Scientist: The surface this binder covers takes in several strands, a loop and a helix of an actinomycete protein from the glyoxalase/bleomycin resistance protein/dioxygenase superfamily.

The target sequence is: MPRLDGRNHINLTVVDLDRSTEFYQAVFEMVVVNDVTPPESGFRFRTLVHPGSFASVVLGRAEPPGDPAVPDRFDERRPGLHHLAYHVPERGDLDDWAAHLDGLGVPHSGVTTSRHEAGSQIWLRDPDHIWLEFYWVNRDFFVDRLRQVWRRERRRTGA

The starting minibinder, 73 residues long, is: GVEEAVDRLVAEFMARIERIEAEFMREFQALVDAAGGDEEEEAKVERETFAKMERIAEGVVIEFKDEEWRIRQ

Co-folded model of the target and the binder:
Amino acid sequence: MPRLDGRNHINLTVVDLDRSTEFYQAVFEMVVVNDVTPPESGFRFRTLVHPGSFASVVLGRAEPPGDPAVPDRFDERRPGLHHLAYHVPERGDLDDWAAHLDGLGVPHSGVTTSRHEAGSQIWLRDPDHIWLEFYWVNRDFFVDRLRQVWRRERRRTGA
Amino acid sequence: GVEEAVDRLVAEFMARIERIEAEFMREFQALVDAAGGDEEEEAKVERETFAKMERIAEGVVIEFKDEEWRIRQ
Repeated sequence: MPRLDGRNHINLTVVDLDRSTEFYQAVFEMVVVNDVTPPESGFRFRTLVHPGSFASVVLGRAEPPGDPAVPDRFDERRPGLHHLAYHVPERGDLDDWAAHLDGLGVPHSGVTTSRHEAGSQIWLRDPDHIWLEFYWVNRDFFVDRLRQVWRRERRRTGA
Repeated sequence: GVEEAVDRLVAEFMARIERIEAEFMREFQALVDAAGGDEEEEAKVERETFAKMERIAEGVVIEFKDEEWRIRQ
């Protein structure tokens, strides 16, 4: 089986590089490590990374830029990306994220939790309305169920 | 209303979890039978099958929480 090592990046097309850079720096504490307009690419790219993590984002602006008199905005109904989601390890991390976003004045959904407490999330938009999510999954909800079914079946078949 | 739609979603979610559990048990049984009574091979099959089904169940939970959130908007 061909291998992956878990390294990835996401390239986002944005209208305003400086505006988006400020957002991703403030929300994710990322730093700019590259800013380049490759010949014949049609884009200027700015690369942001979080020191000490694998999180990275590349922001691309069309070159030449689109007409500023024609607003352009992410629309999850168009074929392509629907949203970006970042898993958090503990339910309480969502409370910390909500407080962080509040301190920055970034609008968001607040923390919402599903029936059975199966999962929780925060939804927000970046400056181009790209849909972002922080989420937590309650592994105890489904891990315990699978283990109980397995133990029941072992008793049935092992007798 | 919104709550009725969520009730239907919850019922579908739980039914889907039950189907995953049933499929897991069929797959496990077939692989254990193929192990031919080798205890080490059975333990390996158990770990790998369990890990696979946990990942599948996690995906279903993610879908469920996303759909409930959408209905409540």

How do they fit together?

Colleague: Two binder helices lie across the target, reaching from its strands and the loop around Arg115 to the helix carrying Phe142, Leu146 and Trp150. All the structures and binding effects we discuss are computed predictions, not laboratory measurements. Each step makes one or more replacements in the template, the best design so far, and is judged against it.

Scientist: Tighter or looser binding after I62V/E68L?

Colleague: Looser, in the prediction. In the template, binder Ile62 rests on target Tyr135 and Val137, while binder Glu68 hydrogen-bonds to the backbone of target Arg115. Valine is shorter and leucine's side chain cannot make that bond, but the variant cannot be placed reliably, so neither explanation is established.

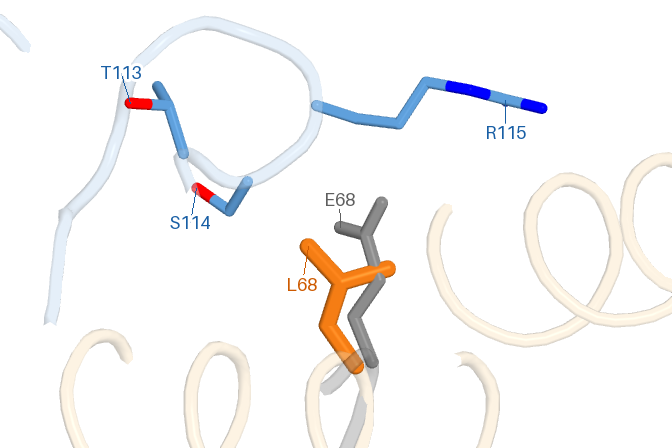
E68L overlaid on the template's pose near target Ser114 and Arg115, with the old side chain gray, the new one orange and target residues blue. Only one of the repeated predictions is pictured each time, with dashes for its possible hydrogen bonds; the text goes by what most predictions agree on, which may be fewer bonds.

Scientist: Does the V10S/M25A variant bind more tightly or more loosely than the template?

Colleague: Much more tightly, by prediction, so it becomes the template. Binder position 10 trades contact with target Arg115 for a hydrogen bond to His116. Binder Ala25 keeps methionine's contact with target Glu153 but gives up Val149. Binder Met14 also gains target His116, and binder Ile17 and Glu21 settle against target Arg145. Smaller side chains may let the first helix sit better, though neither replacement can be credited alone.

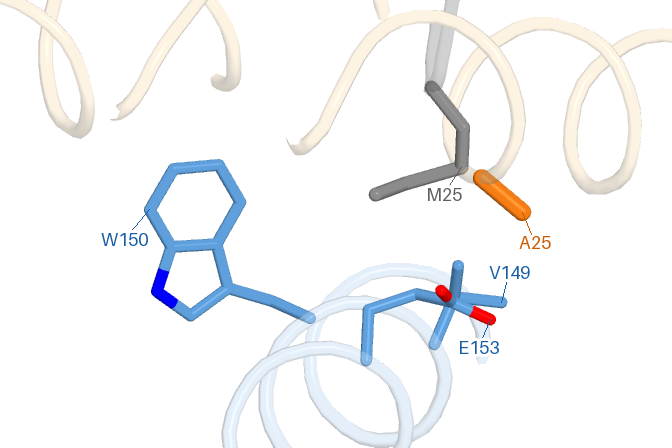
M25A beside target Val149, Trp150 and Glu153.

Scientist: Does F28L do anything to binding at all?

Colleague: Yes, it strengthens predicted binding and is carried forward. Binder Phe28 touches target Trp150, Glu153 and Arg154, whereas leucine touches only Trp150. However, binder Gln29 and Val32 now reach that tryptophan too, and Gln29 hydrogen-bonds to target Thr157. The smaller residue may let its neighbours close in, outweighing losses that include a salt bridge from binder Glu42 to target Arg154.

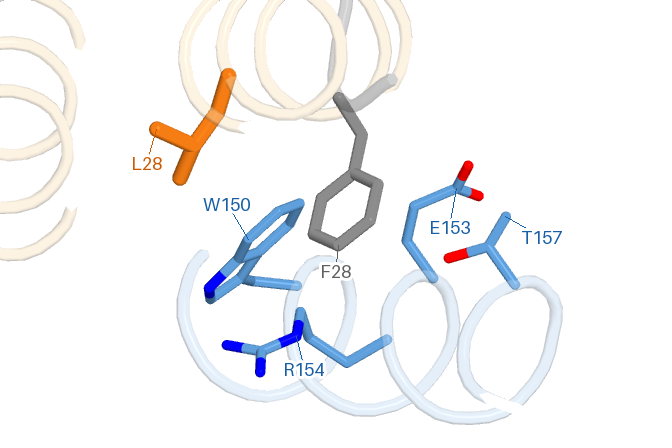
F28L beside target Trp150, Glu153, Arg154 and Thr157.

Scientist: How would you classify the effect of E54L on affinity: enhancing, neutral or detrimental?

Colleague: Detrimental, as modelled. Glu54, on the binder's second helix, forms a salt bridge with target Arg139 while lying against Phe142 and Val143. Leucine keeps both nonpolar contacts and adds target Leu146, but apparently that cannot make up for the lost charge pair.

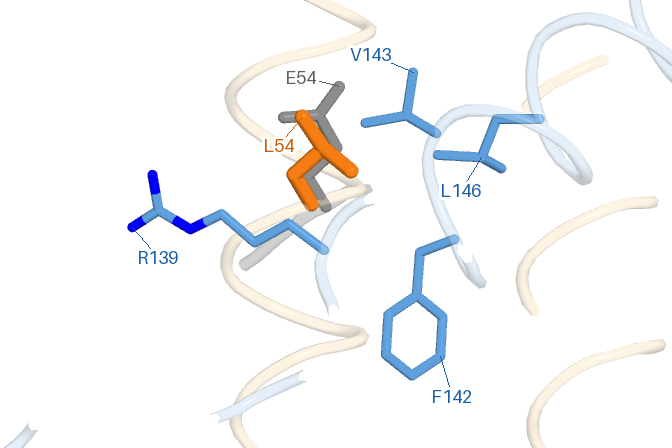
E54L among target Arg139, Phe142, Val143 and Leu146.

Scientist: With D7G/W69K, would you call the result a stronger or weaker binder?

Colleague: Much weaker, the prediction says. Binder position 7 loses its salt bridge to target Arg115, and glycine also tends to destabilize helices. Binder Trp69 spreads over target Thr112, Gln121, Trp123 and Trp131, while the slimmer lysine reaches only the two tryptophans. Either loss could matter.

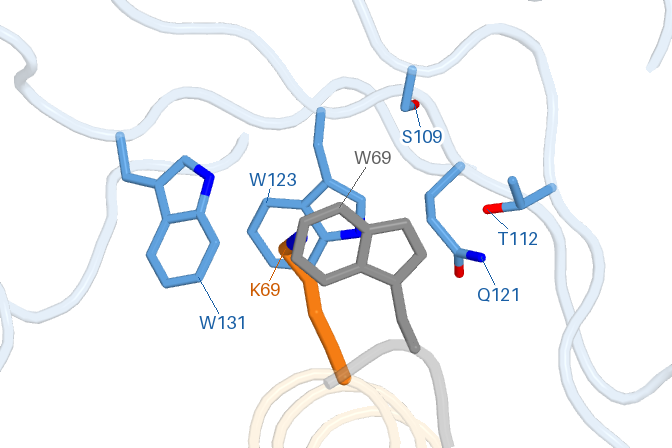
W69K near target Thr112, Gln121, Trp123 and Trp131.

Scientist: Tighter or looser after E21I/Q29R/E46Y?

Colleague: Far looser, as computed. Binder Ile21 still touches target Arg145 but cannot form glutamate's salt bridge. Binder Arg29 leaves target Trp150 and Thr157 to pair with Glu153, close to the like charge of Arg156. Binder Tyr46 meets target Trp150 more fully than glutamate does, but the losses seem to dominate.

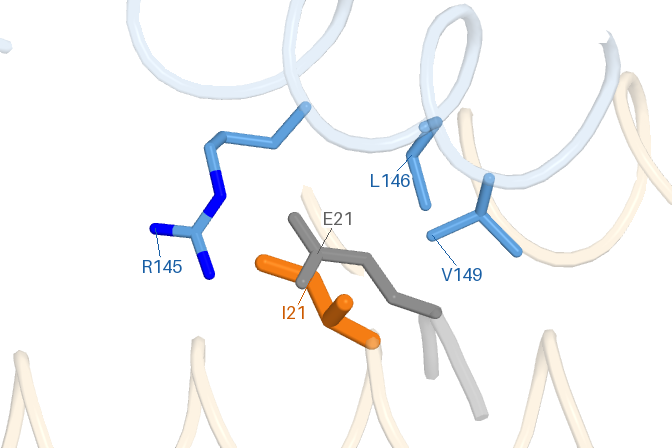
E21I beside target Arg145, Leu146 and Val149.

Scientist: Does S10Q/M14L/E21W bind more tightly or more loosely than the template?

Colleague: Much more loosely, in the model. Binder Gln10 preserves the hydrogen bond to target His116, but binder Leu14 loses methionine's hold on target His116 and Phe141. Binder Trp21 lies against target Leu146 and Val149, without the bridge to Arg145. The lost contacts point to positions 14 and 21, without separating them.

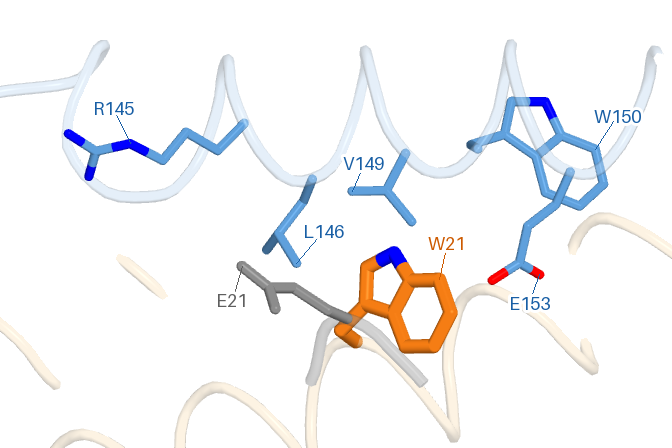
E21W near target Arg145, Leu146, Val149 and Trp150.

Scientist: Does F50M affect binding at all?

Colleague: Yes, it is predicted to weaken it. Binder Phe50 spans target Leu146, Arg147 and Trp150, and methionine misses the tryptophan. Binder Gln29 also loses target Trp150 and Thr157. Although binder Glu46 gains a hydrogen bond to Trp150, the phenyl ring seems to fit this patch better than a flexible chain.

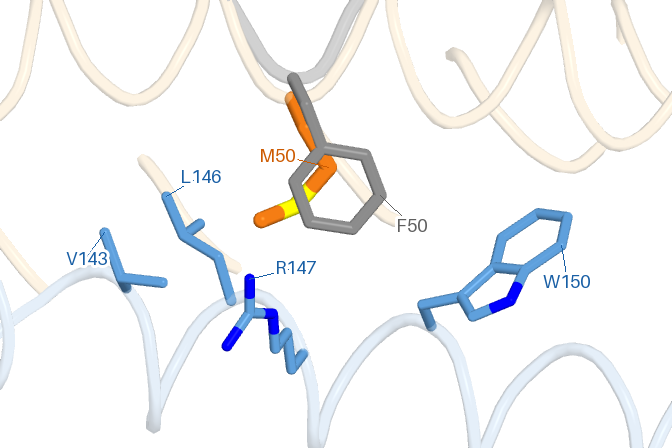
F50M beside target Leu146, Arg147 and Trp150.

Scientist: Is E21A/A57E enhancing, neutral or detrimental?

Colleague: Strongly detrimental to predicted affinity. Binder Ala21 keeps target Val149 but loses the bridge to Arg145. Binder position 57 shifts from target Phe142 to Leu146, now bringing a charge against nonpolar surface. Both could be costly, since a carboxylate gives up water reluctantly without a partner.

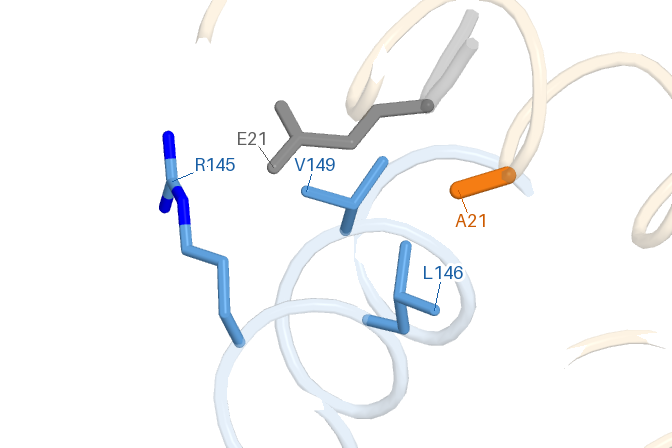
E21A beside target Arg145, Leu146 and Val149.

Scientist: Would Q29Y make a stronger or weaker binder?

Colleague: Weaker, by prediction. Binder Gln29 both leans on target Trp150 and hydrogen-bonds to Thr157. Tyrosine merely touches Thr157, which suggests that its rigid ring cannot do both jobs from here.

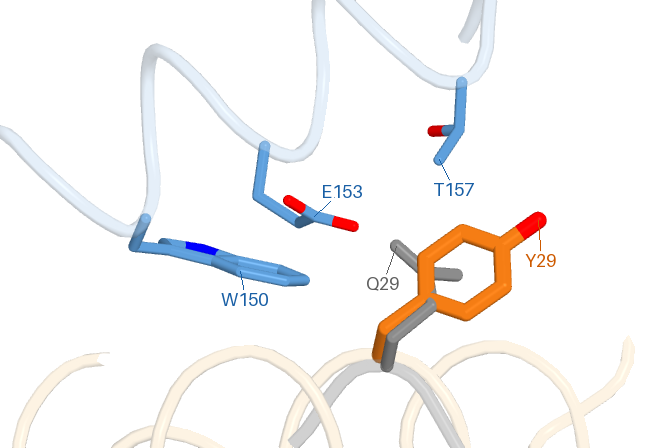
Q29Y near target Trp150, Glu153 and Thr157.

Scientist: Tighter or looser binding after I17Y/F24W/F50W?

Colleague: Far looser, as modelled. Each larger residue keeps the same target partners: Arg145 for position 17, Leu146 and Trp150 for 24, and those two plus Arg147 for 50. Binder Phe64 loses target Ser114, but the contacts hardly explain so large a drop. Crowding is one possibility.

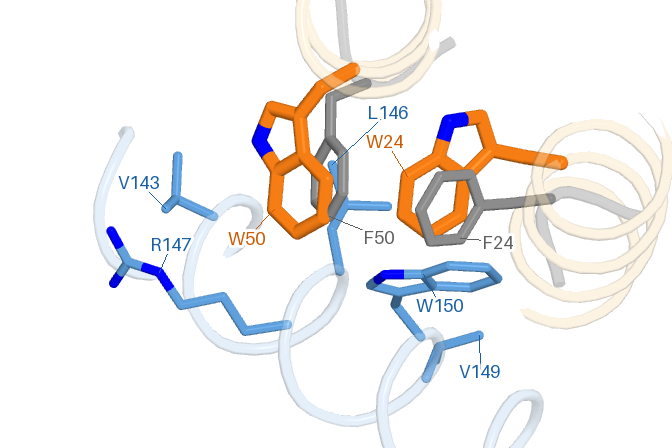
F50W and F24W around target Leu146, Arg147 and Trp150.

Scientist: Can you tell me whether E21A/E46D/F50V binds more tightly or more loosely?

Colleague: Much more loosely, according to the prediction, and with no dependable bound arrangement to inspect. Judging from the template, binder Ala21 would forfeit the bridge to target Arg145, and binder Val50 would cover less of the target helix than phenylalanine. Binder Glu46 only grazes target Trp150, so it has less to lose.

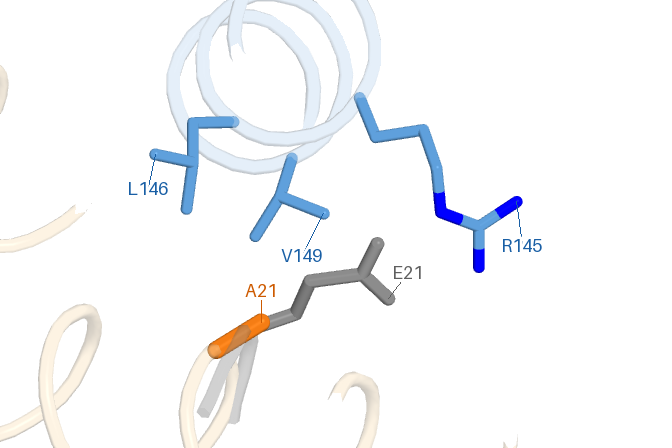
E21A overlaid on the template's pose near target Arg145, Leu146 and Val149.

Scientist: Does V32K/E54M do anything to binding?

Colleague: Yes, it greatly weakens computed binding. Binder Val32 rests on target Trp150, whereas lysine puts a positive charge near Arg154. Binder Met54 retains target Phe142 and Val143 but, like leucine earlier, cannot pair with Arg139. Added repulsion and lost attraction plausibly combine, and binder Gln29 loses its contacts as well.

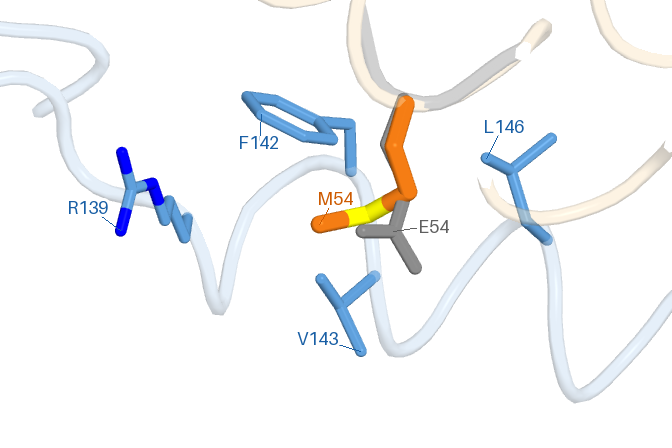
E54M among target Arg139, Phe142, Val143 and Leu146.

Scientist: How would you classify M53Y/A57L/K65I: enhancing, neutral or detrimental?

Colleague: Enhancing, in the prediction, and all three replacements enter the template. Binder Tyr53 keeps methionine's contact with target Leu146, and binder Leu57 reaches it in addition to Phe142. Binder Ile65 gives up lysine's salt bridge to target Glu133 and hydrogen bond to Gln121, nestling against Ser114, Ala118, Gly119 and Gln121. Binder Asp66 takes over the hydrogen bond. Closer nonpolar packing may repay the lost bridge, though each replacement's share is unknown.

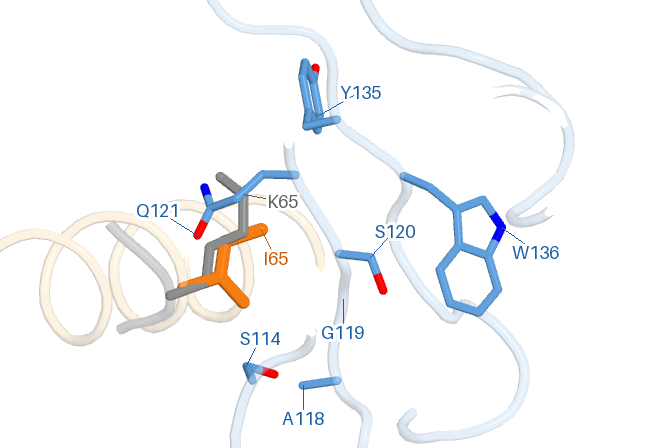
K65I among target Ser114, Ala118, Gly119, Gln121 and Tyr135.

Scientist: With V32Y, would you call the binder stronger or weaker?

Colleague: Neither; predicted binding is comparable, and the template keeps Val32. Tyrosine holds on to target Trp150 and adds Arg154. There seems to be room for a ring here, but little reward for it.

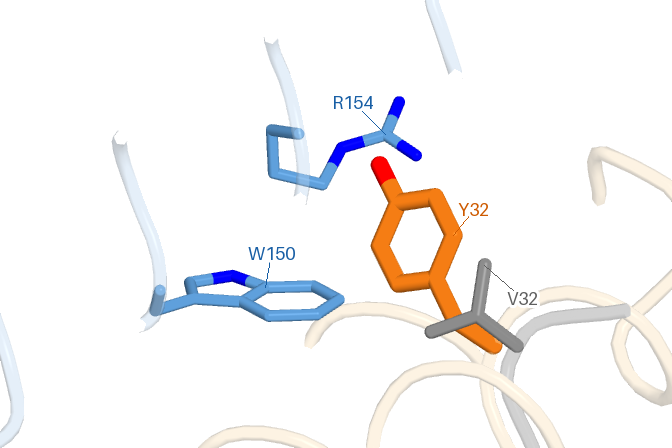
V32Y beside target Trp150 and Arg154.

Scientist: Tighter or looser after F24W/L57M/I65V?

Colleague: Much looser, as computed. All three positions keep their target partners, but binder Phe50 loses target Trp150, and binder Gln29 loses its hydrogen bond to target Thr157. Bulky Trp24 may disturb its binder neighbours. Both variants containing it fare very poorly, though neither isolates it.

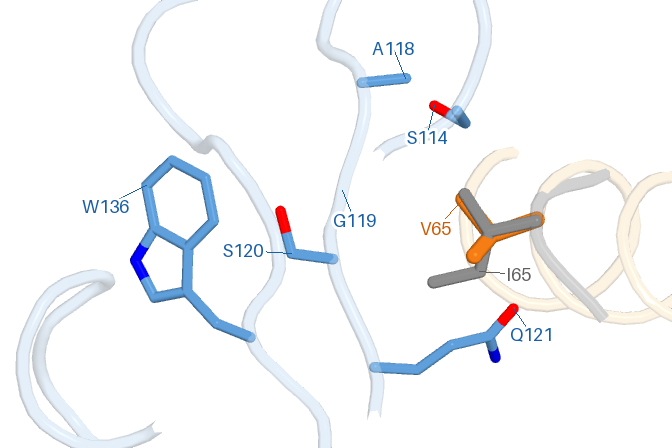
I65V near target Ser114, Ala118, Gly119 and Gln121.

Scientist: Does L57M/I65T bind more tightly or more loosely than the template?

Colleague: More loosely, by prediction. Binder Met57 touches target Phe142 and Leu146, as leucine does. Binder Thr65 keeps target Ser114 and Gly119 but loses Ala118 and Gln121. The smaller, more polar threonine may fill that site less well, although methionine could contribute too.

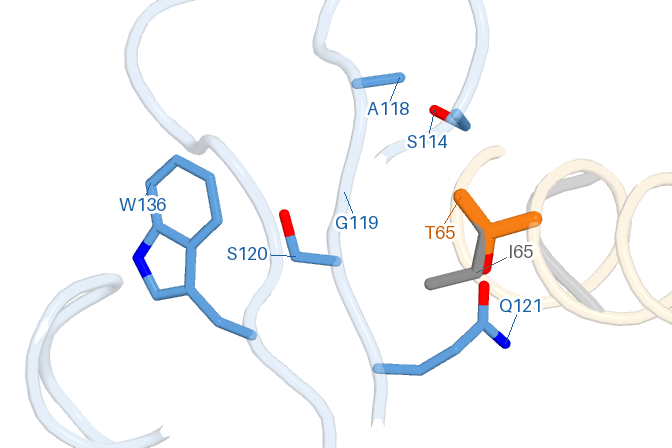
I65T near target Ser114, Ala118, Gly119 and Gln121.

Scientist: Does D7Q/F13W/D66L change binding at all?

Colleague: Yes, it weakens modelled binding. Binder Gln7 offers target Arg115 a hydrogen bond in place of a salt bridge. Binder Trp13 adds target Ala118 to His116 and Phe141. Binder Leu66 removes a like charge near target Glu133 and touches His83, but loses the hydrogen bond to Gln121. The polar interactions surrendered may be worth more than the added packing.

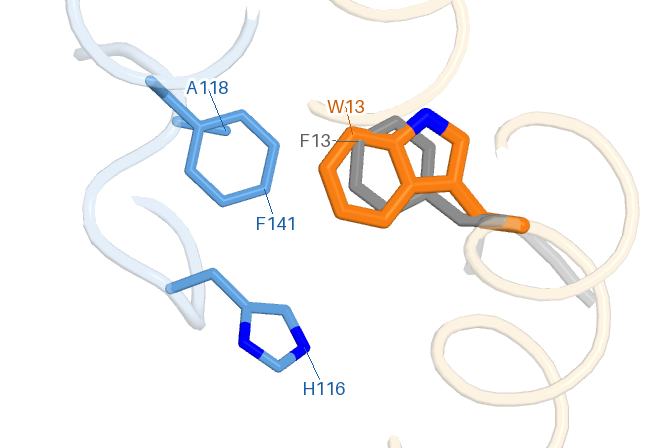
F13W beside target His116, Ala118 and Phe141.

Scientist: Would V6I/Q29R/L57A give a stronger or weaker binder?

Colleague: Neither; it is expected to bind about as well, so the template stays. Binder Ile6 touches target Arg115, as valine does. Binder Arg29 exchanges the hydrogen bond to target Thr157 for a bridge to Glu153, again near Arg156, but this time stays against Trp150. Binder Ala57 keeps target Phe142 and loses Leu146. These effects may be small, or may cancel.

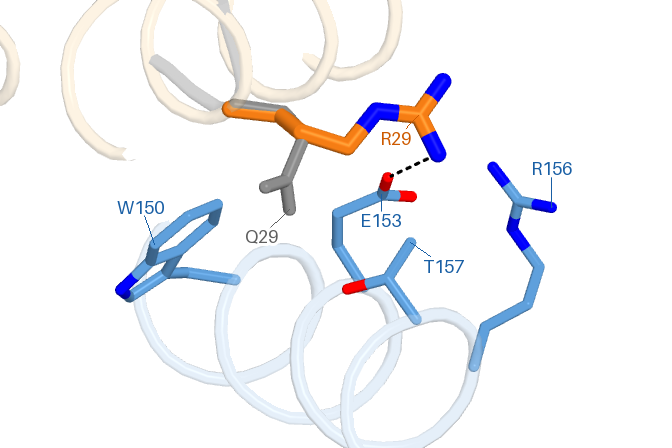
Q29R near target Trp150, Glu153, Arg156 and Thr157.

Scientist: Which design comes out best overall?

Colleague: The one carrying V10S/M25A/F28L/M53Y/A57L/K65I. It is predicted to bind far better than the start, and its interface is modelled with confidence.

Its sequence is: GVEEAVDRLSAEFMARIERIEAEFARELQALVDAAGGDEEEEAKVERETFAKYERILEGVVIEFIDEEWRIRQ

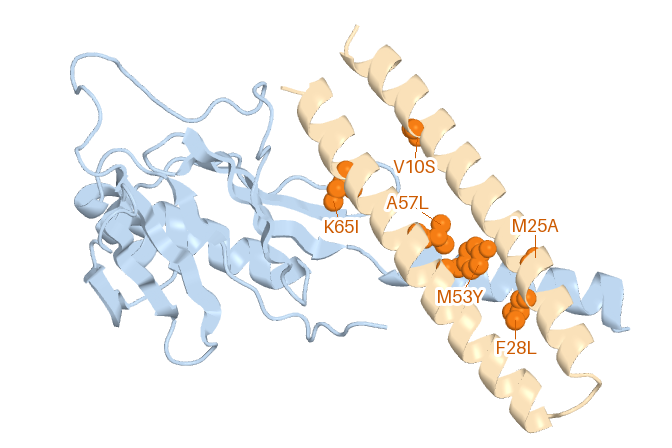
The whole final complex, with the target pale blue, the binder pale orange and side chains that differ from the start as orange spheres.

Scientist: So what does this target want from a binder?

Colleague: The predictions favor well-fitted nonpolar side chains, flanked by acids facing the target's arginines. Binder Glu54 pairs with target Arg139, Glu21 with target Arg145, and Asp7 with target Arg115. Every variant removing one of these fares worse, though only Glu54 is changed alone.

Around target Leu146 and Trp150, they favor binder Leu28 over phenylalanine, Phe50 over methionine and Gln29 over tyrosine, alongside Phe24 and either valine or tyrosine at 32. The binder's small Ser10 and Ala25 are favored as a pair. Tyr53, Leu57 and Ile65 are favored as a group, although alanine at 57 is tolerated in one combination. Across the target's strands and loop, the best design relies on packing by binder Ile62, Ile65 and Trp69, with hydrogen bonds from Ser10, Asp66 and Glu68.

The predictions argue against neutralizing the three paired acids. Less certainly, because the evidence comes from combined replacements, they also argue against tryptophan at binder positions 24 and 50, lysine at 32 or 69, glutamate at 57, and shrinking Ile65.